Interviewer: The target is acyl carrier protein from Flavobacteriaceae: MEESIIKHIEQELANEEIEDGLELTDDLLGSGILDSLGMMKLISFIEEAYSIQVAPEEMVIENFMTVESICKYINSKV

The starting antibody Fv, numbered sequentially along each chain, is: VH: QVQLVESGPGRVKPSQTLSLTCTVSGDSISNEEYLWNWIRQPAGKELEWIGRILQIELTSYNPSLKSRVTISVDRSKNEFSLTLNSVTAADTAVYFCGRERDYRGFDYWGQGTLVTVSS VL: AIQMTQSPSTLSASVGDRVTITCRASQDIKDRLAWYQQKPGKAPKLLIYDADTLQSGVPTRFSGSGSGTEFTLTISSLQPDDFASYYCQQIGLYSTFGRGTKVEIK

Modelled complex:
């Protein structure tokens, strides 16, 4: 799960090349790895890849701020 | 030219809910480039960031206010709104809305609206 | 939460003076810092973003510097229009403003 999400971010979404690889605890928006569009695309990718729907009350940054947070969120839904 | 205008009641009773709306003109709140923010400033005091919302309705709230705050979007009216529950006199402030481009500060602000919490 | 320590709280200066205002972050915020000017009864106005990038339409006498935890706003030659309050802002997952610096006429 983590590796798949990291690969997708690095290959398809990141604004710039990530030199030392993406860490599970990197702040995706706050660091500038993703912009607002990139985060929107990431959430869409997650919904499709893992067959989940993000409920309106779950659309909070704490669920999507890091790869670690995203994986915990996905696991709570599957 | 982008313009933001706050609207809502100027006075709210303690324990009630404060509700404000920011009307955006000259830009779309559905523009993926921007985040939409609420900020407040008590008289003679510091600016306090309340929270932000992206066009996909992803929210980020000040942890000290998180349990009482909701920010939402009405795309059909090109507006975004603030709800602050269970207000006290400490919530008396000028409330501003602001536009943000991906962590680059707020380049457009409303002129602010004073909300007084009193009996 | 990240704390922003802004100094000085008040500064007295004359037209033509070089003015320096400092913000210190409680942890590394890279270049995610903005500076604002605010006049009484008005909304803040963005001056600097990304620590050192001048916002469009802001006079070149304003400049920003720093990265990591120490940041500086400089006004190279103070003008009458520059007597105001100034705020730094850390910008990330959450956001924090400094407590402000009031620049007053000497």
């Amino acid at each position: 799960m983590e590796e798949s999400i990291i690969k997708h971010i690095e290959q398809e979404l990141a604004n710039e090349e990530i030199e030392d690889g993406l860490e599970l605890t990197d702040d995706l928006l706050g660091s500038g790895i993703l912009d607002s569009l990139g985060m929107m695309k990431l959430i869409s990718f997650i919904e499709e890849a893992y067959s989940i729907q993000v409920a309106p009350e779950e659309m909070v940054i704490e669920n999507f701020m890091t790869v670690e947070s995203i994986c915990k969120y996905i696991n709570s839904k599957v | 030219q982008v313009q933001l205008v706050e609207s809502g009641p100027g006075r709210v009773k303690p324990s009630q809910t404060l509700s404000l709306t920011c009307t955006v003109s000259g830009d779309s709140i559905s523009n993926e480039e921007y985040l939409w923010n609420w900020i407040r400033q008590p008289a003679g005091k510091e600016l306090e960031w309340i929270g932000r919302i992206l066009q996909i309705e992803l929210t980020s709230y000040n942890p000290s206010l998180k349990s009482r705050v909701t920010i939402s979007v009405d795309r059909s009216k090109n507006e975004f709104s603030l709800t602050l529950n269970s207000v006290t006199a400490a919530d008396t402030a000028v409330y501003f809305c602001g536009r943000e481009r991906d962590y680059r500060g707020f380049d457009y602000w409303g002129q602010g609206t004073l909300v007084t919490v009193s009996s | 939460a990240i704390q922003m320590t802004q100094s000085p709280s008040t500064l007295s200066a004359s037209v033509g003076d070089r003015v320096t205002i400092t913000c210190r972050a409680s942890q590394d915020i890279k270049d995610r810092l903005a500076w604002y000017q605010q006049k009484p009864g008005k909304a803040p106005k963005l001056l600097i973003y990304d620590a050192d990038t001048l916002q469009s339409g802001v006079p070149t006498r304003f400049s920003g510097s720093g990265s990591g935890t120490e940041f500086t706003l400089t006004i190279s030659s103070l003008q009458p229009d520059d007597f105001a309050s100034y705020y730094c802002q850390q910008i990330g997952l959450y956001s924090t403003f400094g407590r402000g610096t009031k620049v007053e006429i000497k």

Designer: Every structure and binding outcome here is computed, not measured.

Interviewer: With threonine in place of heavy-chain Leu58, does the binder become less sticky?

Designer: Yes, it is predicted to be less sticky. The leucine nestles against the target's Met59, Val60, Ile61 and Phe64. Shorter, polar threonine probably suits that greasy patch poorly, though this candidate cannot be placed reliably.

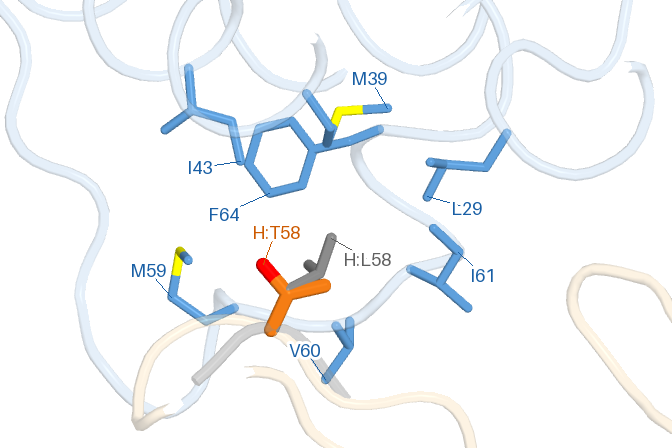
Threonine (orange) in place of heavy-chain Leu58 (gray), overlaid on the earlier pose, with target Met59, Val60, Ile61 and Phe64 in blue. The close-ups each come from a single predicted structure, whose polar contacts are dashed; the text goes by what most predictions agree on, which may be fewer bonds.

Interviewer: How do tyrosine in place of heavy-chain Leu35 and valine in place of heavy-chain Leu58 look?

Designer: Poor; predicted binding deteriorates. Heavy-chain Leu35 only grazes target Ser36, while valine may underfill the hydrophobic patch. The pose is uncertain, and neither mutation can be blamed alone.

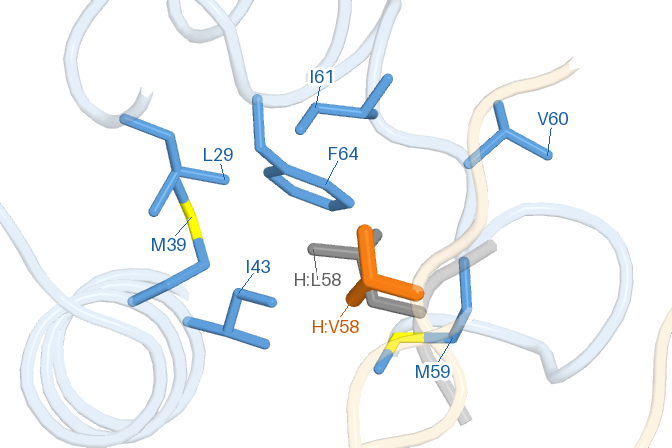
Valine in place of heavy-chain Leu58, near target Met59, Val60, Ile61 and Phe64.

Interviewer: What is the expected effect of tyrosine in place of heavy-chain Leu54, with lysine in place of heavy-chain Asp102?

Designer: Little change is expected, so the baseline stays. Tyrosine rests against target Leu29 instead of Ser36. Lysine removes a negative charge near target Asp35 but loses the hydrogen bond to target Ser36. Gains and losses may cancel.

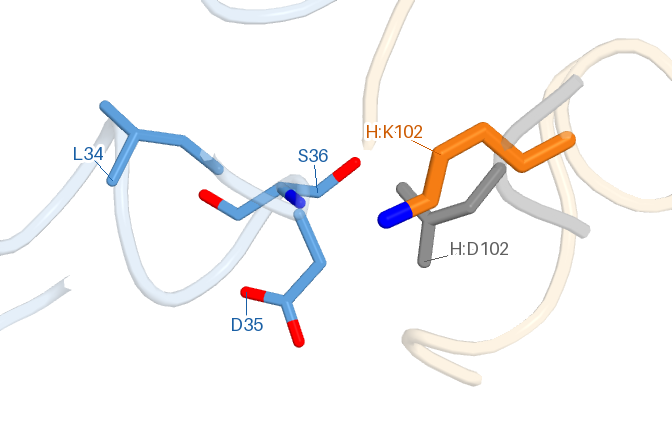
Lysine in place of heavy-chain Asp102, near target Asp35 and Ser36.

Interviewer: Does arginine in place of heavy-chain Glu57 make the binder less sticky?

Designer: No, it is predicted to be far stickier, and becomes the baseline. Glutamate hardly reaches target Met59; arginine lies against the target's Met40 and Met59 and forms a salt bridge with its Glu47. A long hydrocarbon stem with a positive tip plausibly serves both purposes. Heavy-chain Gln55 also engages target Ser36 and Met40, while heavy-chain Ile56 leaves both methionines.

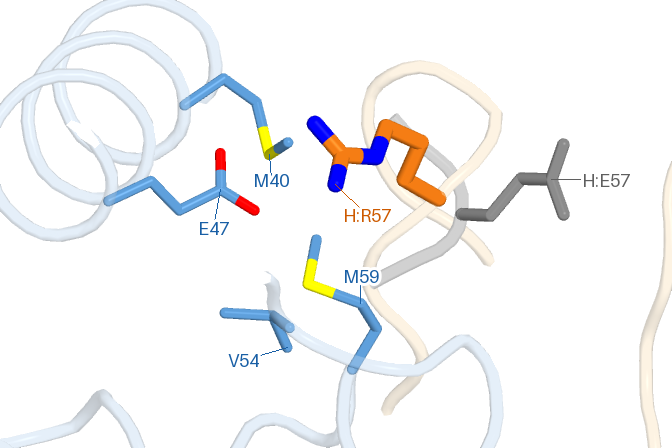
Arginine in place of heavy-chain Glu57, near target Met40, Glu47 and Met59.

Interviewer: How does glutamate in place of heavy-chain Asp102 look?

Designer: Promising: modelled binding improves, and the mutation joins the baseline. Glutamate keeps the hydrogen bonds to target Ser36's side chain and backbone, and now rests against target Asp35. Its extra carbon may let the negative charges sit farther apart. Heavy-chain Gln55 gains contact with target Leu37, though heavy-chain Tyr103 leaves target Leu29.

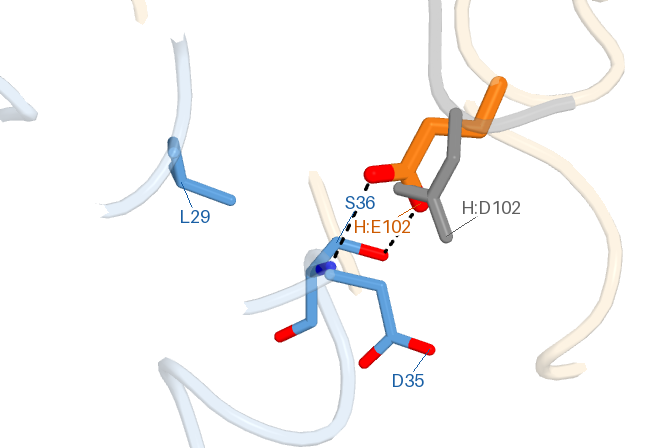
Glutamate in place of heavy-chain Asp102, near target Asp35 and Ser36.

Interviewer: What should we expect from aspartate in place of light-chain Tyr94?

Designer: It is expected to diminish binding greatly. Tyrosine leans on the target's Ile61 and Glu62 and hydrogen-bonds to the latter. Aspartate holds no lasting contact, probably being too short and repelled by that glutamate.

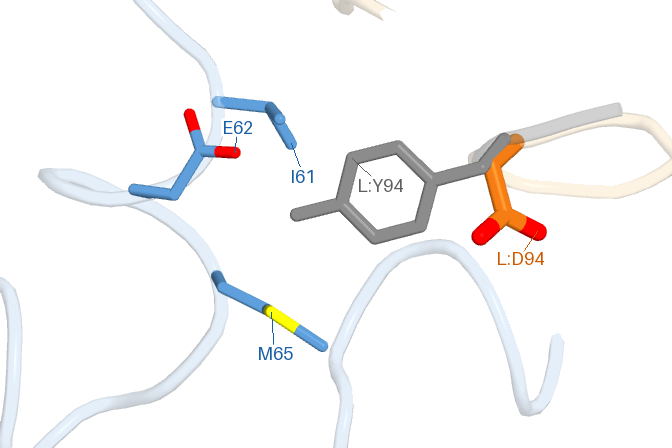
Aspartate in place of light-chain Tyr94, near target Ile61 and Glu62.

Interviewer: With serine in place of heavy-chain Leu35, is the binder less sticky?

Designer: Yes, less sticky in the prediction. The faint touch on target Ser36 goes, and heavy-chain Gln55 loses target Leu37. The leucine may help position its neighbours.

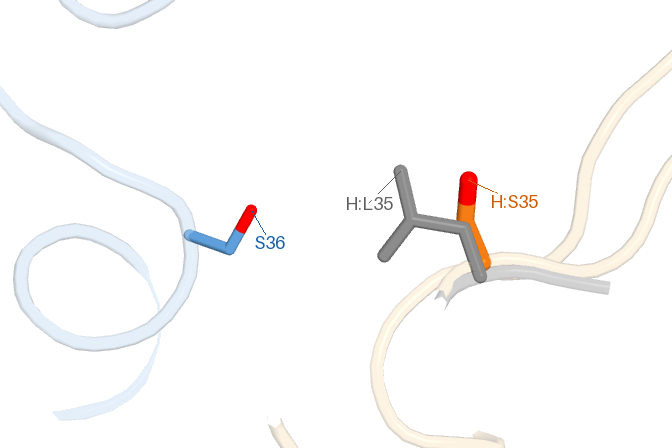
Serine in place of heavy-chain Leu35, near target Ser36.

Interviewer: How does lysine in place of light-chain Tyr94 look?

Designer: Very poor; computed binding deteriorates sharply. A positive charge beside target Glu62 sounds attractive, but no dependable pose emerges. Charge apparently cannot replace the tyrosine's packing and hydrogen bond.

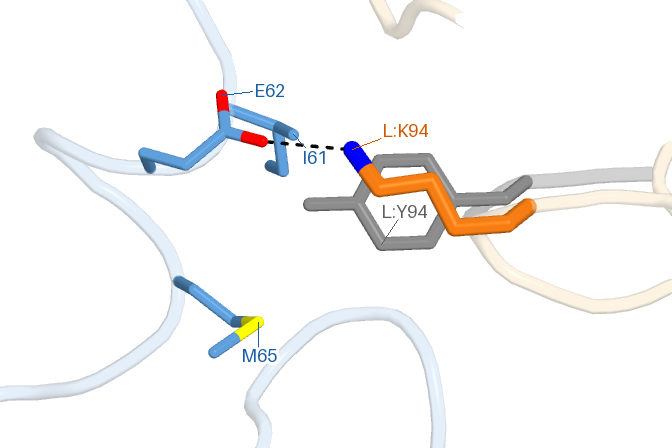
Lysine in place of light-chain Tyr94, near target Ile61 and Glu62.

Interviewer: And the expected effect of histidine in place of light-chain Tyr94?

Designer: Much weaker binding is expected. Histidine merely brushes target Glu62 and loses target Ile61, while light-chain Leu93 leaves target Gly30. The smaller ring seems to lack tyrosine's reach.

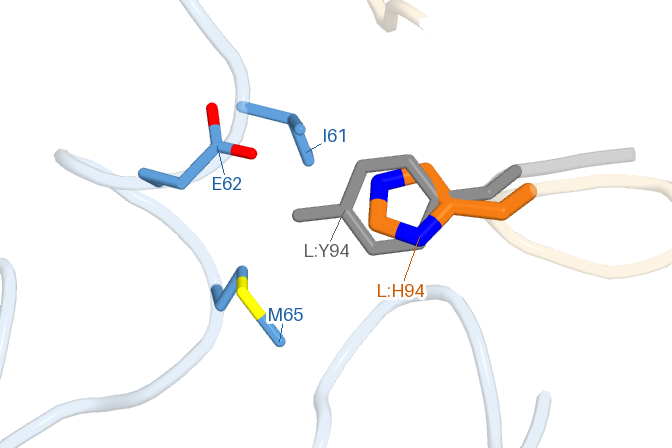
Histidine in place of light-chain Tyr94, near target Ile61 and Glu62.

Interviewer: Does serine in place of heavy-chain Leu54 reduce stickiness?

Designer: Yes, predicted stickiness falls steeply. Leucine's packing against target Ser36 disappears, and heavy-chain Gln55 stops packing against target Ser36, Leu37 and Met40. New contacts elsewhere, including heavy-chain Ile56 with target Met40, evidently fail to compensate.

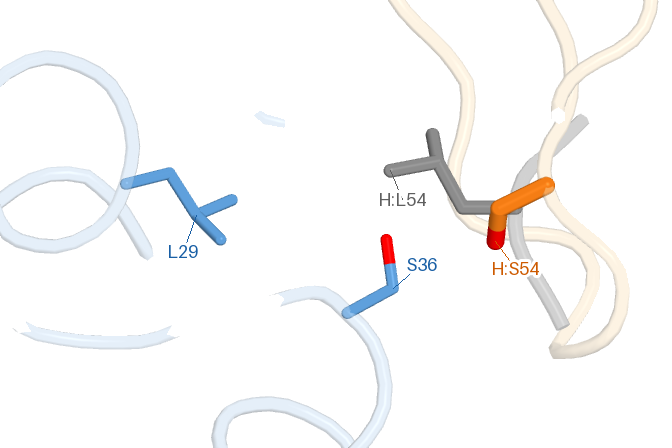
Serine in place of heavy-chain Leu54, near target Leu29 and Ser36.

Interviewer: How does glycine in place of heavy-chain Leu54 look?

Designer: Very poor; modelled binding is far weaker. Again this position loses target Ser36, and heavy-chain Gln55 and Arg57 both lose target Met40. Since the earlier candidate containing tyrosine holds level, bulk here may support the loop.

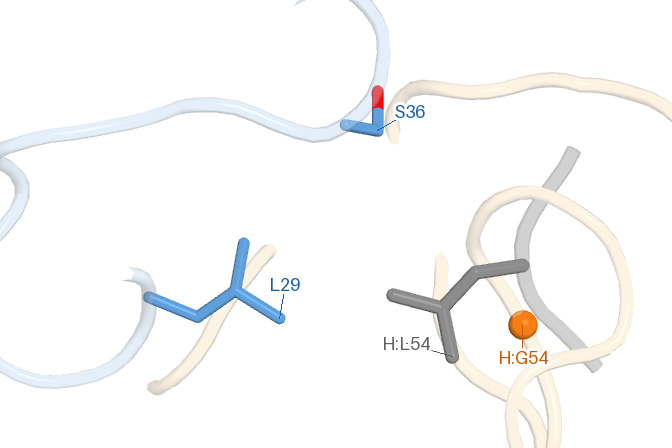
Glycine in place of heavy-chain Leu54, near target Leu29 and Ser36.

Interviewer: What is expected from valine in place of heavy-chain Arg57, with asparagine in place of light-chain Arg32?

Designer: They are expected to diminish binding greatly. Valine still touches the target's Met40 and Met59 but cannot form the salt bridge to its Glu47. Asparagine loses the hydrogen bond to target Gly30's backbone. Either loss, or both, could be responsible.

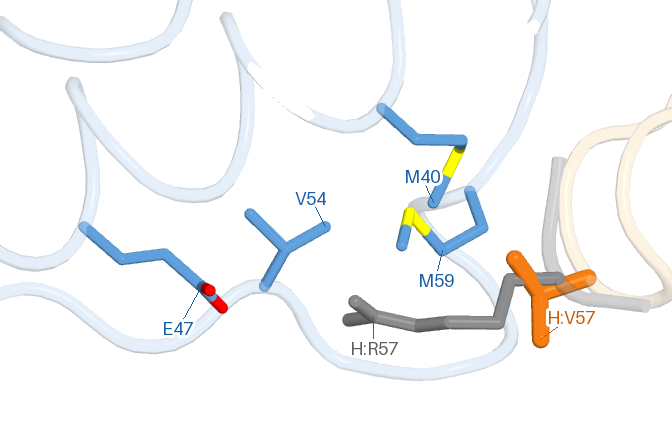
Valine in place of heavy-chain Arg57, near target Met40, Glu47 and Met59.

Interviewer: With isoleucine in place of heavy-chain Leu58 and phenylalanine in place of light-chain Tyr94, is the binder less sticky?

Designer: Yes, far less, by prediction. Phenylalanine keeps the ring's packing but lacks the hydroxyl that bonds to target Glu62. Isoleucine trades target Val60 for Met39. This candidate cannot separate their effects.

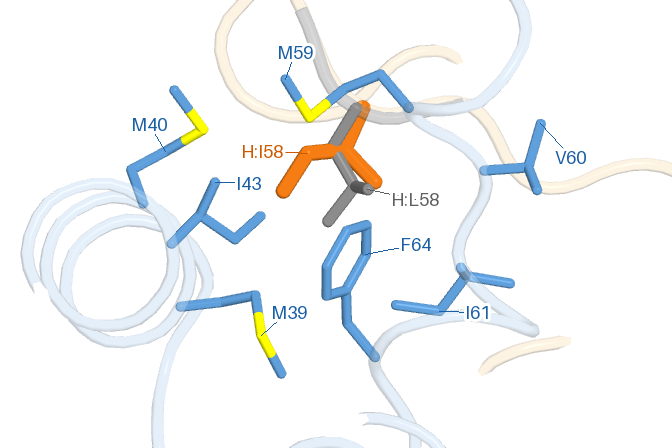
Isoleucine in place of heavy-chain Leu58, near target Met39, Ile43 and Val60.

Interviewer: How does isoleucine in place of heavy-chain Leu58 look alone?

Designer: Very poor; predicted binding drops sharply, with the same exchange of target Val60 for Met39. This mutation suffices for a large loss, leaving phenylalanine's own effect unknown. Isoleucine, valine and threonine all branch next to the backbone, which suggests that shape matters as well as greasiness.

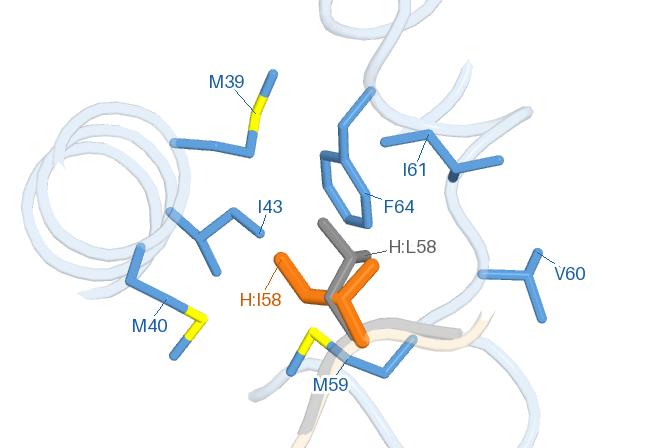
Isoleucine in place of heavy-chain Leu58, near target Met39, Val60 and Ile61.

Interviewer: What is the expected effect of valine in place of heavy-chain Thr59, with threonine in place of light-chain Leu93?

Designer: They are expected to enhance binding, and both enter the baseline. Valine keeps the backbone-to-backbone hydrogen bonds with target Met59 and Ile61, exchanging a side-chain hydrogen bond for packing against target Val60. The new threonine gives up target Leu29 but retains target Ile61 and Met65, and hydrogen-bonds to the target's Asp27 and Gly30 backbone. Light-chain Lys30 also bonds to target Ser31's backbone. Each mutation plausibly suits its surroundings, but neither earns separate credit.

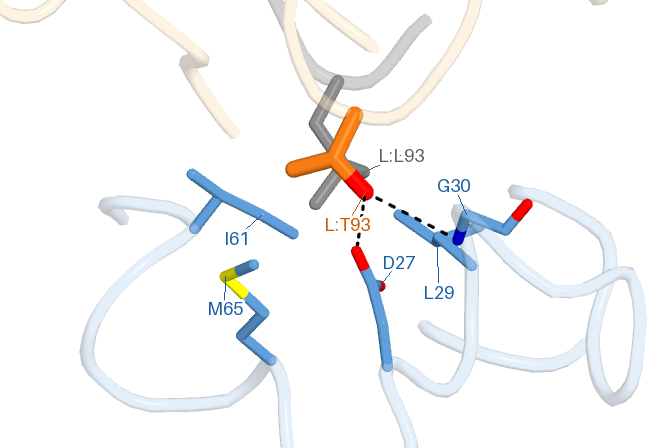
Threonine in place of light-chain Leu93, near target Asp27, Gly30, Ile61 and Met65.

Interviewer: Does lysine in place of heavy-chain Leu35 make the binder less sticky?

Designer: Yes, less sticky as modelled. Lysine skims target Ser36 much as leucine does, but heavy-chain Gln55 loses its hydrogen bond to that serine and its contact with target Leu37. Heavy-chain Glu102 also stops packing against the serine. Again, the leucine seems to act indirectly.

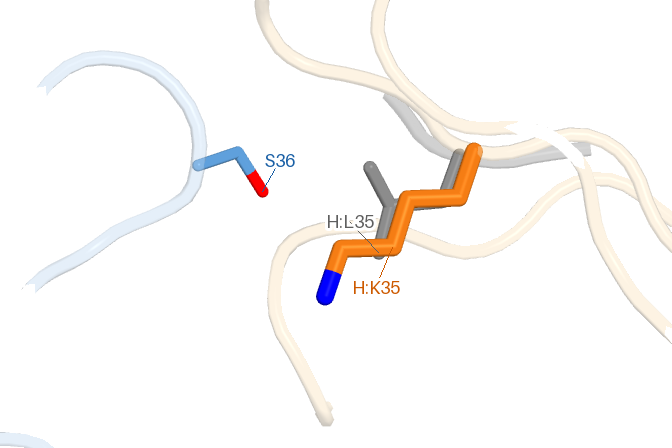
Lysine in place of heavy-chain Leu35, near target Ser36.

Interviewer: Which design is best overall?

Designer: The one carrying heavy-chain Arg57, Val59 and Glu102 with light-chain Thr93. Its interface is confidently modelled, and its predicted binding is far better than the starting design's. Its sequence is: VH: QVQLVESGPGRVKPSQTLSLTCTVSGDSISNEEYLWNWIRQPAGKELEWIGRILQIRLVSYNPSLKSRVTISVDRSKNEFSLTLNSVTAADTAVYFCGREREYRGFDYWGQGTLVTVSS VL: AIQMTQSPSTLSASVGDRVTITCRASQDIKDRLAWYQQKPGKAPKLLIYDADTLQSGVPTRFSGSGSGTEFTLTISSLQPDDFASYYCQQIGTYSTFGRGTKVEIK

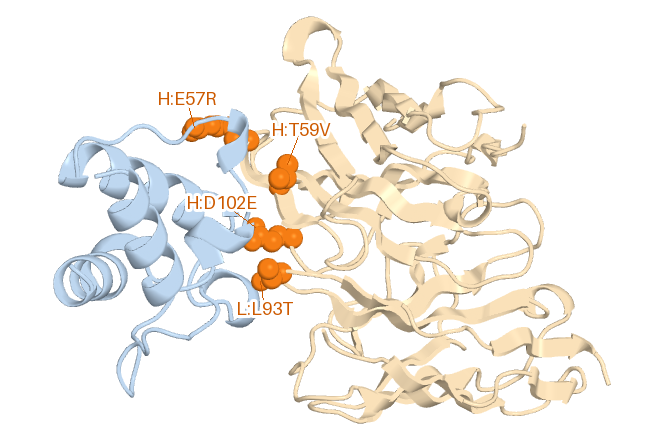
The final complex, with the target pale blue, the binder pale orange and mutated side chains as orange spheres.

Interviewer: So what does this target want from a binder?

Designer: The predictions favor heavy-chain Leu58 against the target's hydrophobic Ile43, Met59, Val60 and Ile61, with backbone pairing from heavy-chain position 59. They favor arginine at heavy-chain 57, lying along target Met40 and Met59, although its salt bridge is not evident in the final complex.

Around target Ser36, they favor a bulky residue at heavy-chain 54, hydrogen bonds from heavy-chain Gln55 and Glu102, and heavy-chain Leu35 in apparent support. Light-chain Tyr94 supplies a ring and hydroxyl for target Ile61 and Glu62. Polar light-chain Thr93 and nonpolar heavy-chain Val59 are favored as a pair.

They argue against branching next to the backbone at heavy-chain 58, tiny residues at heavy-chain 54, serine or lysine at heavy-chain 35, and aspartate, lysine or histidine at light-chain 94.